# Nanobody variants against a RelE/ParE family toxin

A tryptophan offers its broad indole ring from a strand of the target, a type II toxin-antitoxin system RelE/ParE family toxin. The site also includes histidines, charged side chains and a leucine-bearing loop.

Target sequence: MTRRGDEVPRPRPWSVRAADRSAGDGWDKLTAQYPEAADRAWVAITSDPRRTDGRQHRLKGQLGSVTVAAEEIEHWQFEVLSGGRLWYGIDDANRTIWITAATIGHPSQTDIGRRRKR

Starting nanobody (VHH): DVQLVESGGGLVQPGGSLRLSCAASGFTSSIEHMGWFRQAPGKEREFIGSILVEGGKAFYAVSEKGRFTISRDNSKNTLYLQMNSLRPEDTAVYYCAASTMYRGISSLYWGQGTLVTVSS

Folding the sequences together gives this model.
Amino acid sequence: MTRRGDEVPRPRPWSVRAADRSAGDGWDKLTAQYPEAADRAWVAITSDPRRTDGRQHRLKGQLGSVTVAAEEIEHWQFEVLSGGRLWYGIDDANRTIWITAATIGHPSQTDIGRRRKR
Amino acid sequence: DVQLVESGGGLVQPGGSLRLSCAASGFTSSIEHMGWFRQAPGKEREFIGSILVEGGKAFYAVSEKGRFTISRDNSKNTLYLQMNSLRPEDTAVYYCAASTMYRGISSLYWGQGTLVTVSS
Repeated sequence: MTRRGDEVPRPRPWSVRAADRSAGDGWDKLTAQYPEAADRAWVAITSDPRRTDGRQHRLKGQLGSVTVAAEEIEHWQFEVLSGGRLWYGIDDANRTIWITAATIGHPSQTDIGRRRKR
Repeated sequence: DVQLVESGGGLVQPGGSLRLSCAASGFTSSIEHMGWFRQAPGKEREFIGSILVEGGKAFYAVSEKGRFTISRDNSKNTLYLQMNSLRPEDTAVYYCAASTMYRGISSLYWGQGTLVTVSS
């Protein structure tokens, strides 16, 4: 019953949730430092979580699964920035993308820092 | 040549501890993640856990309940499995696995395994 002025809802939306505290911390750091890149990753993953291309792929073989909430699900990687990574599990039964880890780049804060992106 | 070589297996009494190592050598492309598996006689290979090389976050099979810890020494390109409170049912051959990405192609590599025997 959508009425004038109502927001038109997305049909069958993916929920996005942190799988644990460290995944949430990694996501928070990513969004604080690179909010536009994090937004693009979020939209890309929720638009097609199984797209395989140069930015996005399933982790290989038996290592390509992860356990979240006692469920074994597919484990995927998305390249956020040059060197930044977002890992996620696909939970079809609950229509949920579980963020399992996020990094904002190579371990560069002690070595190179953000200047590498140029 | 690419190699994963497990070591540290042996005979240990119930309740004991053991640390397994997996040395990776000969890799020309970046290792994306590594993991530990085991196979007991007459059983299928069982996932123990894995680690994301970038960031070092480990993930464990539900059944492990905190007795095992996976870690990695980046400077030595070596994966570890610390096993505590060992039981006879932990007797198995333990395998290391690693995955790489090379020119858009993912490959999965296995070690030959190291035997752990837990008995009185």

All structures and outcomes here are computed predictions, untested by experiment. Numbering runs sequentially along each chain and follows no antibody scheme. Each variant is made from, and compared with, the incumbent, meaning the best design so far.

## 1. K57->H

After K57->H in the binder's CDR2, predicted affinity is far lower. The lysine forms a salt bridge with target D20 and hydrogen bonds to target S22 and the T100 backbone. With histidine, no reliable pose emerges. Shorter and mostly neutral, it probably cannot maintain this network.

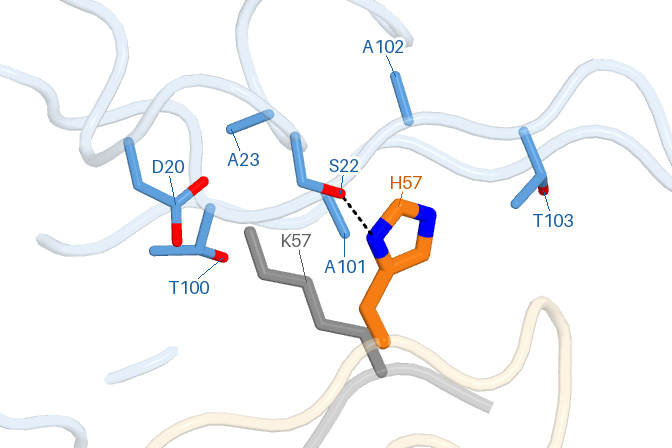
K57->H near target D20, S22 and T100, with the old side chain gray, the new one orange and target residues blue. Each close-up shows one of several predicted models, with close polar atoms joined by dashes; the discussion ignores those that don't recur across predictions.

## 2. G35->W

If the binder is given G35->W, it will likely bind far worse. This CDR1 glycine only grazes target L63, and the variant cannot be placed with confidence. There may be no room for an indole where there was only a hydrogen.

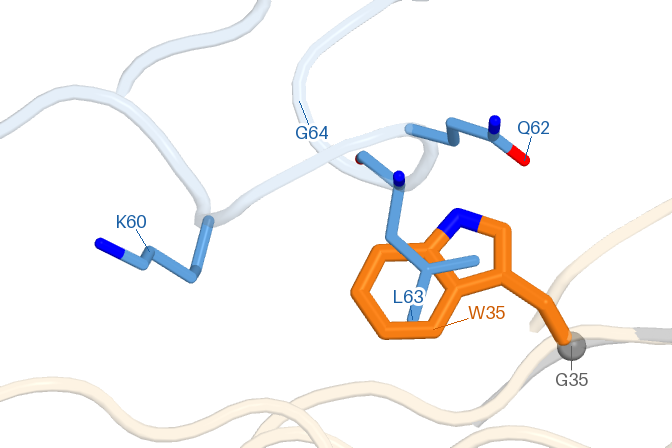
G35->W, overlaid on the incumbent's pose, near target Q62 and L63.

## 3. H33->A and M101->R

H33->A with M101->R likely makes a much poorer binder than the incumbent. H33 in CDR1 rests against target L59, and M101 in CDR3 against target H57. The variant has no dependable pose, and this pair alone cannot show which substitution is responsible.

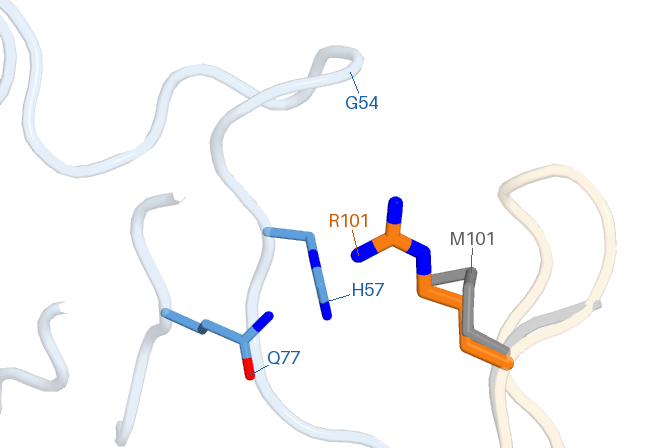
M101->R, overlaid on the incumbent's pose, near target G54, H57 and Q77.

## 4. S106->H

After S106->H in CDR3, computed affinity drops sharply. The small serine lies against target K60. A ring may crowd that loop, although the variant's placement is too uncertain to show it.

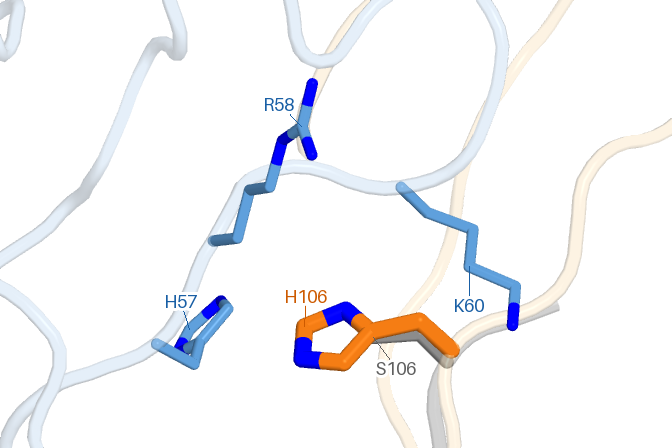
S106->H, overlaid on the incumbent's pose, near target H57, R58 and K60.

## 5. A98->M

Given A98->M, the binder will likely hold the target far less well. This CDR3 alanine has no consistent target contact, and the variant finds no convincing pose. The contacts do not explain the loss.

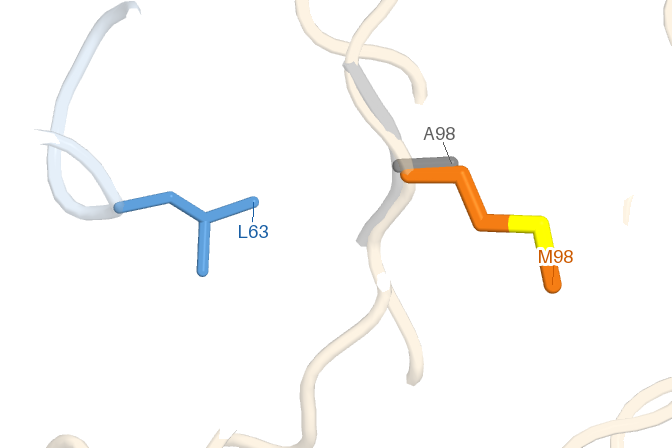
A98->M, overlaid on the incumbent's pose, near target L63.

## 6. F59->T and A97->I

F59->T and A97->I in the binder: likely far weaker than the incumbent. F59 in CDR2 lays its ring across target V66, H75 and T100, while A97 makes no lasting target contact. No trustworthy pose remains. Threonine may cover too little of that patch, but the isoleucine could also contribute.

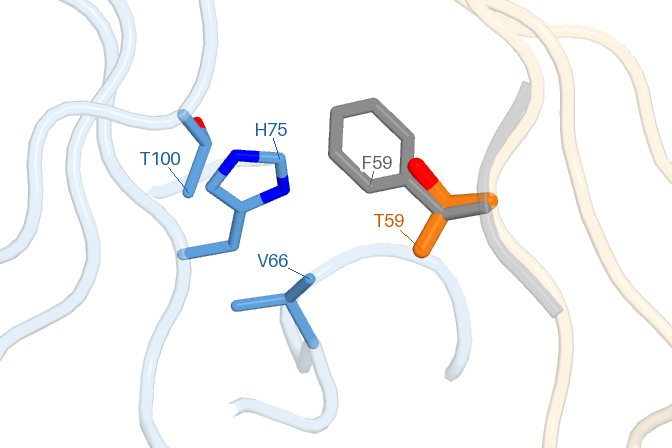
F59->T, overlaid on the incumbent's pose, near target V66, H75 and T100.

## 7. L52->V

After L52->V, expected affinity is much lower. This CDR2 leucine leans on the target's tryptophan, W87, and with valine the docking becomes uncertain. Valine is also hydrophobic but a carbon shorter, which suggests that reach matters here.

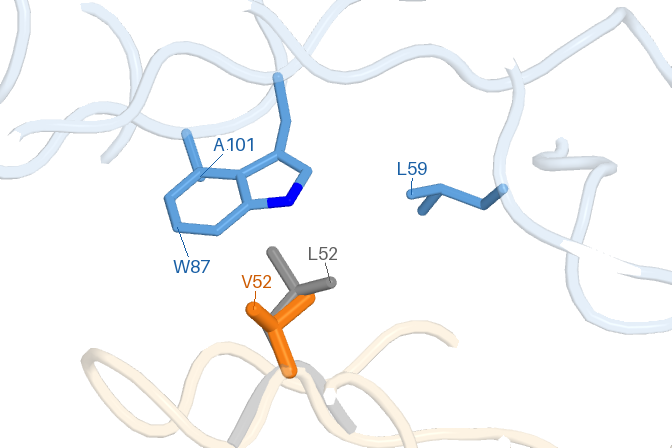
L52->V, overlaid on the incumbent's pose, near target L59, W87 and A101.

## 8. L52->I and F59->W

If the binder receives L52->I and F59->W, it will likely bind far worse. The original side chains meet target W87 and the V66, H75 and T100 patch, respectively, whereas their replacements yield no reliable pose. Both substitutions keep the chemical class, so shape is a plausible problem at either position or both.

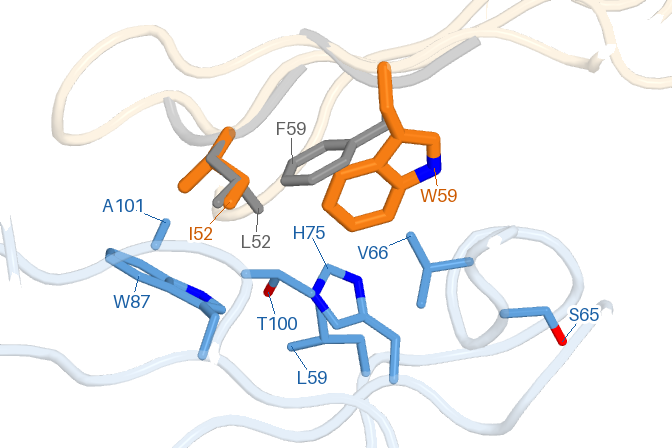
L52->I and F59->W, overlaid on the incumbent's pose, near target V66, H75, W87 and T100.

## 9. M101->R

M101->R alone likely gives a far poorer binder than the incumbent. Methionine lies against target H57, while the arginine variant has no well-defined placement from which to read a cause. In this background the single substitution is enough to do harm, and the starting design remains the incumbent.

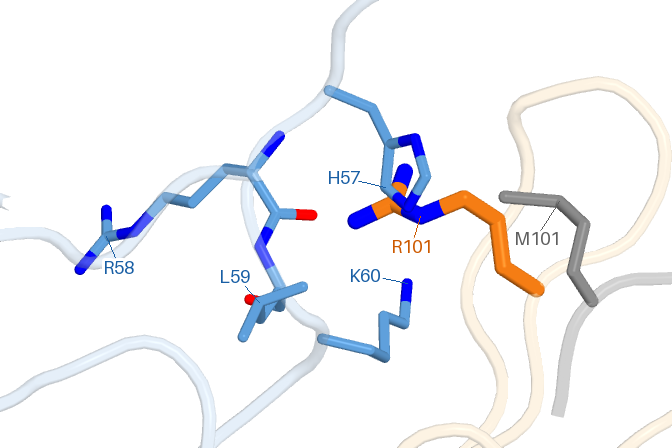
M101->R, overlaid on the incumbent's pose, near target H57, L59 and K60.

## 10. H33->A

After H33->A alone, predicted affinity is higher. Histidine presses on target L59, whereas alanine only brushes L59 and L63, and the binder's E32 now settles against that same L59. Removing bulk may let CDR1 fit more comfortably. This variant becomes the incumbent, and it points to M101->R as the harmful part of variant 3.

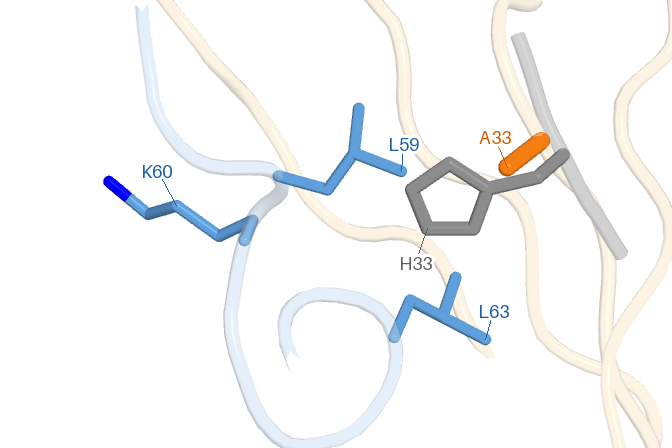
H33->A near target L59, K60 and L63.

## 11. F59->I and S106->N

Given F59->I and S106->N, the binder will likely bind much more weakly. The pair replaces the ring on target V66, H75 and T100 and the serine against target K60, leaving no credible pose. The lost aromatic surface, the larger polar side chain or both could be responsible.

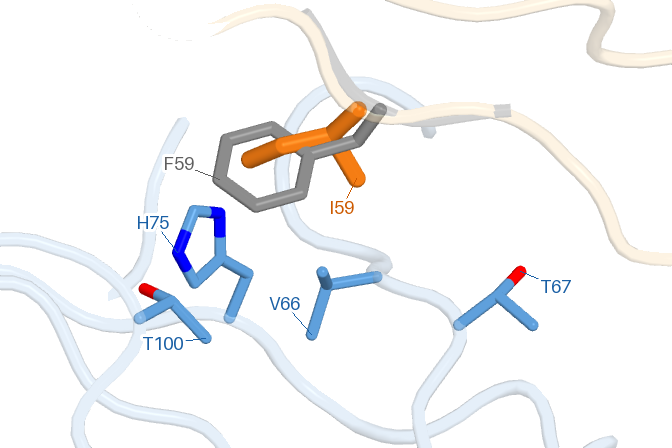
F59->I near target V66, H75 and T100.

## 12. S29->F and M101->Y

S29->F and M101->Y in the binder: likely stronger than the incumbent. Position 29 in CDR1 has no persistent target contact before or after. Tyrosine keeps methionine's contact with target H57, and its ring may suit the flat imidazole.

Elsewhere, binder E54 gains a salt bridge with target R85 and binder S99 meets target L63, while binder E32 leaves target L59. Neither substitution can be credited separately, and both carry forward.

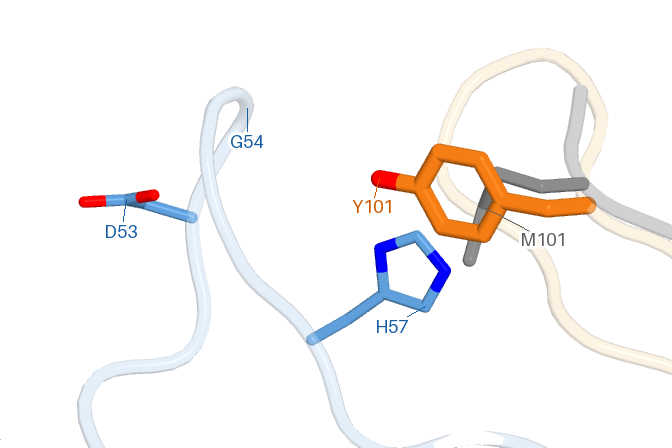
M101->Y near target D53, G54 and H57.

## 13. G55->A and Y101->R

After G55->A and Y101->R, modelled affinity is higher, and both join the incumbent. In CDR2, glycine only skims target T103, whereas alanine brings a methyl group against target W87. Arginine stays against target H57 and adds a hydrogen bond to the target's D53 backbone. Binder L52 also reaches target H75, and binder E54 gains a hydrogen bond to target T103.

Compare variant 3, which also carries A33 and R101 yet fares badly. It lacks only F29 and A55, so arginine's value seems to depend on one or both. Nothing here shows that arginine alone beats tyrosine.

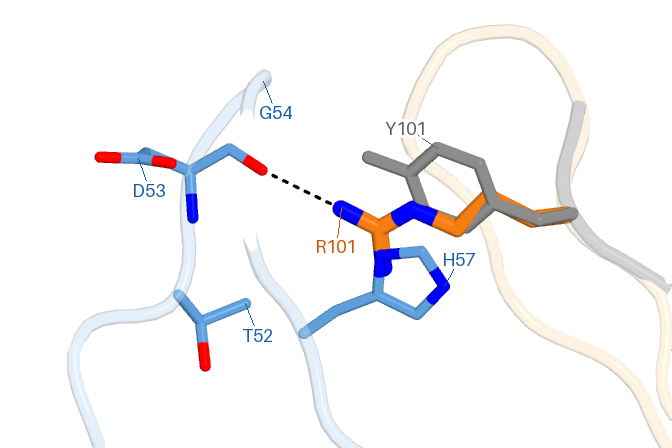
Y101->R near target T52, D53 and H57.

## 14. E32->D and L108->N

If the binder is given E32->D and L108->N, it will likely bind far worse. E32 hydrogen bonds to target H57 and Q77. The shorter aspartate keeps H57 and touches target L59 but loses Q77. In CDR3, L108 covers target K60 and L63, while polar asparagine retains only K60. Lost reach and lost hydrophobic contact are both plausible causes.

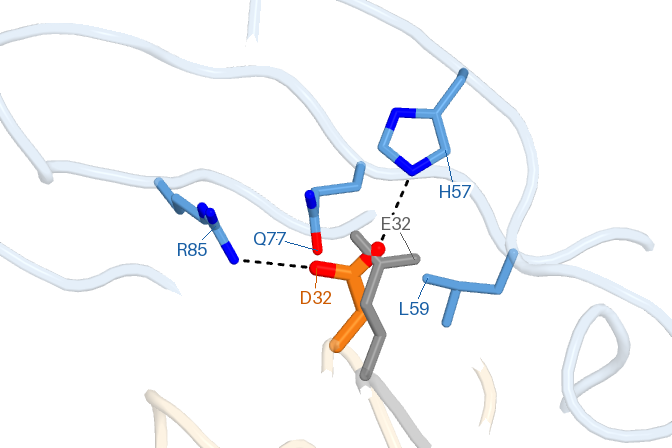
E32->D near target H57, L59 and Q77.

## 15. S106->R

S106->R likely makes a much weaker binder than the incumbent. Serine nestles against target K60, whereas arginine lies on target H57 and makes a backbone hydrogen bond to K60. The pose shifts, and binder E32, S99 and R101 lose their respective contacts with target Q77, L63 and the D53 backbone. Accommodating the long side chain apparently costs more than its new contacts repay.

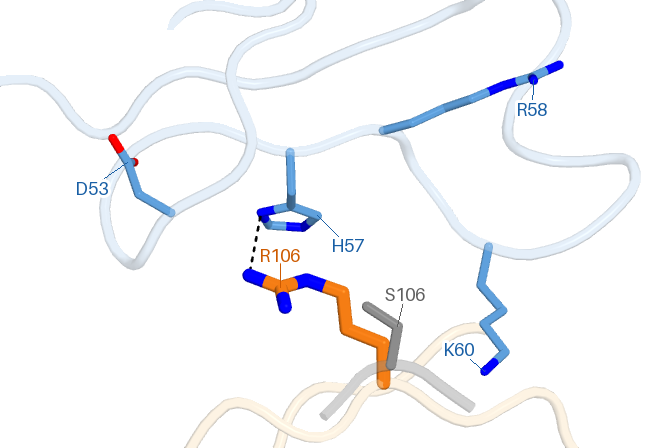
S106->R near target D53, H57 and K60.

## 16. K57->D

After K57->D in the binder, predicted affinity falls steeply. Lysine's network with target D20, S22 and T100 gives way to an unresolved pose. Aspartate would put negative charge near D20. Together with the histidine result, this suggests a need for a long, positive side chain.

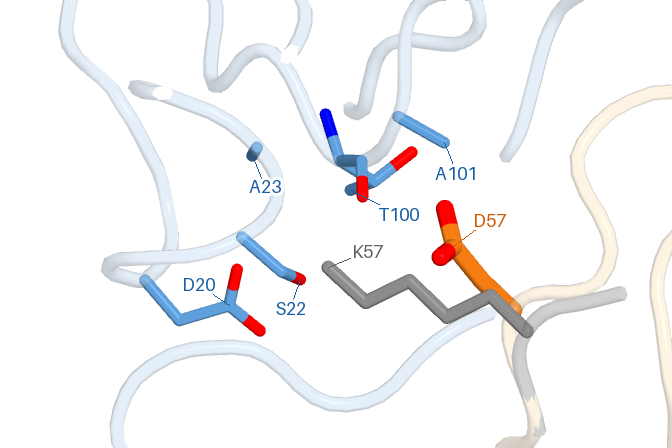
K57->D, overlaid on the incumbent's pose, near target D20, S22 and T100.

## 17. S107->T

Given S107->T, the binder will likely bind about as well as before, so the incumbent stays. Either CDR3 residue makes only glancing contact with target K60, which may leave room for the extra methyl. Binder R101 loses its bond to the target's D53 backbone and binder L108 its contact with K60, so not every lost contact carries a visible cost.

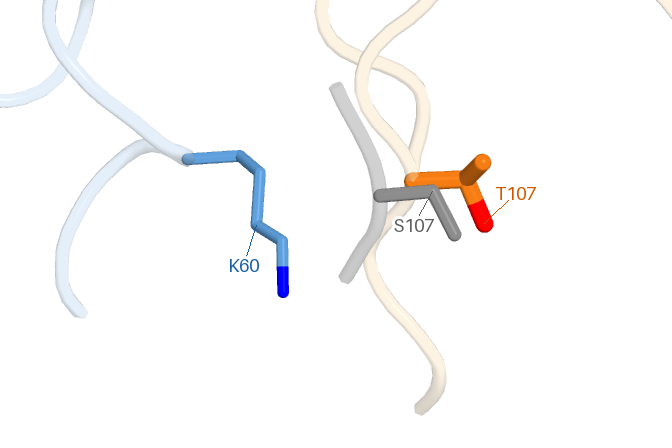
S107->T near target K60.

## 18. M34->W and S106->W

M34->W and S106->W in the binder: likely far poorer than the incumbent. Position 34 in CDR1 scarcely reaches target L63 either way, while position 106 trades target K60 for H57. Binder R101 gains a hydrogen bond to the target's G54 backbone, but binder E54 no longer rests on target R85, and binder S99 and L108 leave target L63. This fits a size limit at 106, although W34 may share the blame.

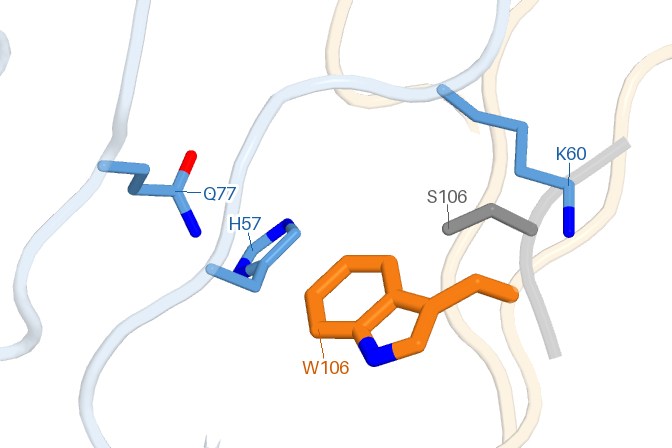
S106->W near target H57, K60 and Q77.

## 19. F59->L and A98->F

After F59->L and A98->F, computed affinity is lower. Where phenylalanine covers target V66, H75 and T100, leucine merely grazes V66 and H75. Position 98 stays at the edge of target L63.

Binder W110 gains contact with target Q62, but binder E54 loses its salt bridge to target R85 and hydrogen bond to T103, and binder S99 loses its bond to the target's K60 backbone. Thinner packing and lost polar contacts probably explain the decline, though neither substitution is tested alone.

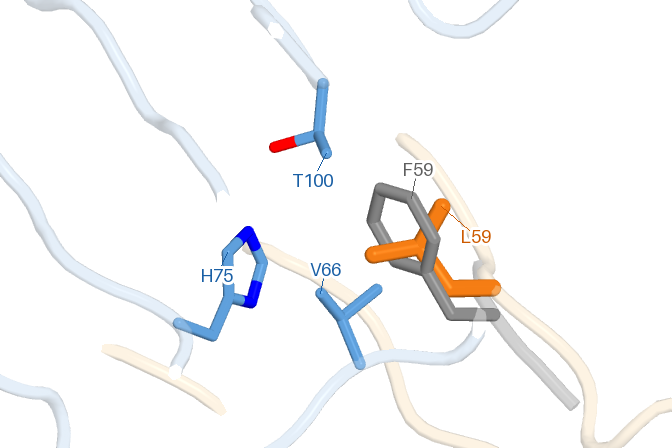
F59->L near target V66, H75 and T100.

## What this target wants from a binder

The best design is variant 13, which carries S29->F, H33->A, G55->A and M101->R and is predicted to bind far better than the start.

Final sequence: DVQLVESGGGLVQPGGSLRLSCAASGFTFSIEAMGWFRQAPGKEREFIGSILVEAGKAFYAVSEKGRFTISRDNSKNTLYLQMNSLRPEDTAVYYCAASTRYRGISSLYWGQGTLVTVSS

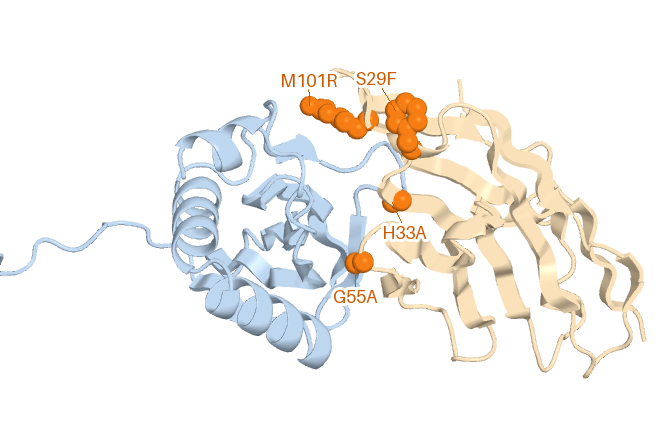
The whole final complex, with the target pale blue, the binder pale orange and side chains that differ from the start as orange spheres.

In CDR2, the predictions favor closely fitted nonpolar groups alongside complementary charges. Leucine at 52 and alanine at 55 meet target W87, and phenylalanine at 59 covers target V66, H75 and T100. Lysine at 57 pairs with target D20, and glutamate at 54 with target R85. From the framework, F37 rests on target Q62 and L63, and V62 on target T67 and A70.

In CDR1, they favor small residues at 33 and 35, with glutamate at 32 reaching target H57 and Q77. In CDR3, serines at 99 and 106 and leucine at 108 fit the target loop bearing K60 and L63. Position 101 takes a large side chain against target H57, but arginine is favored there only in the background containing F29 and A55.

The predictions argue against removing the lysine at 57, shortening 52, or adding bulk at 35, 98 or 106. Every variant that replaces binder F59 also fares worse, as does the one that changes E32 and L108, although these all involve paired substitutions that leave the individual costs unknown.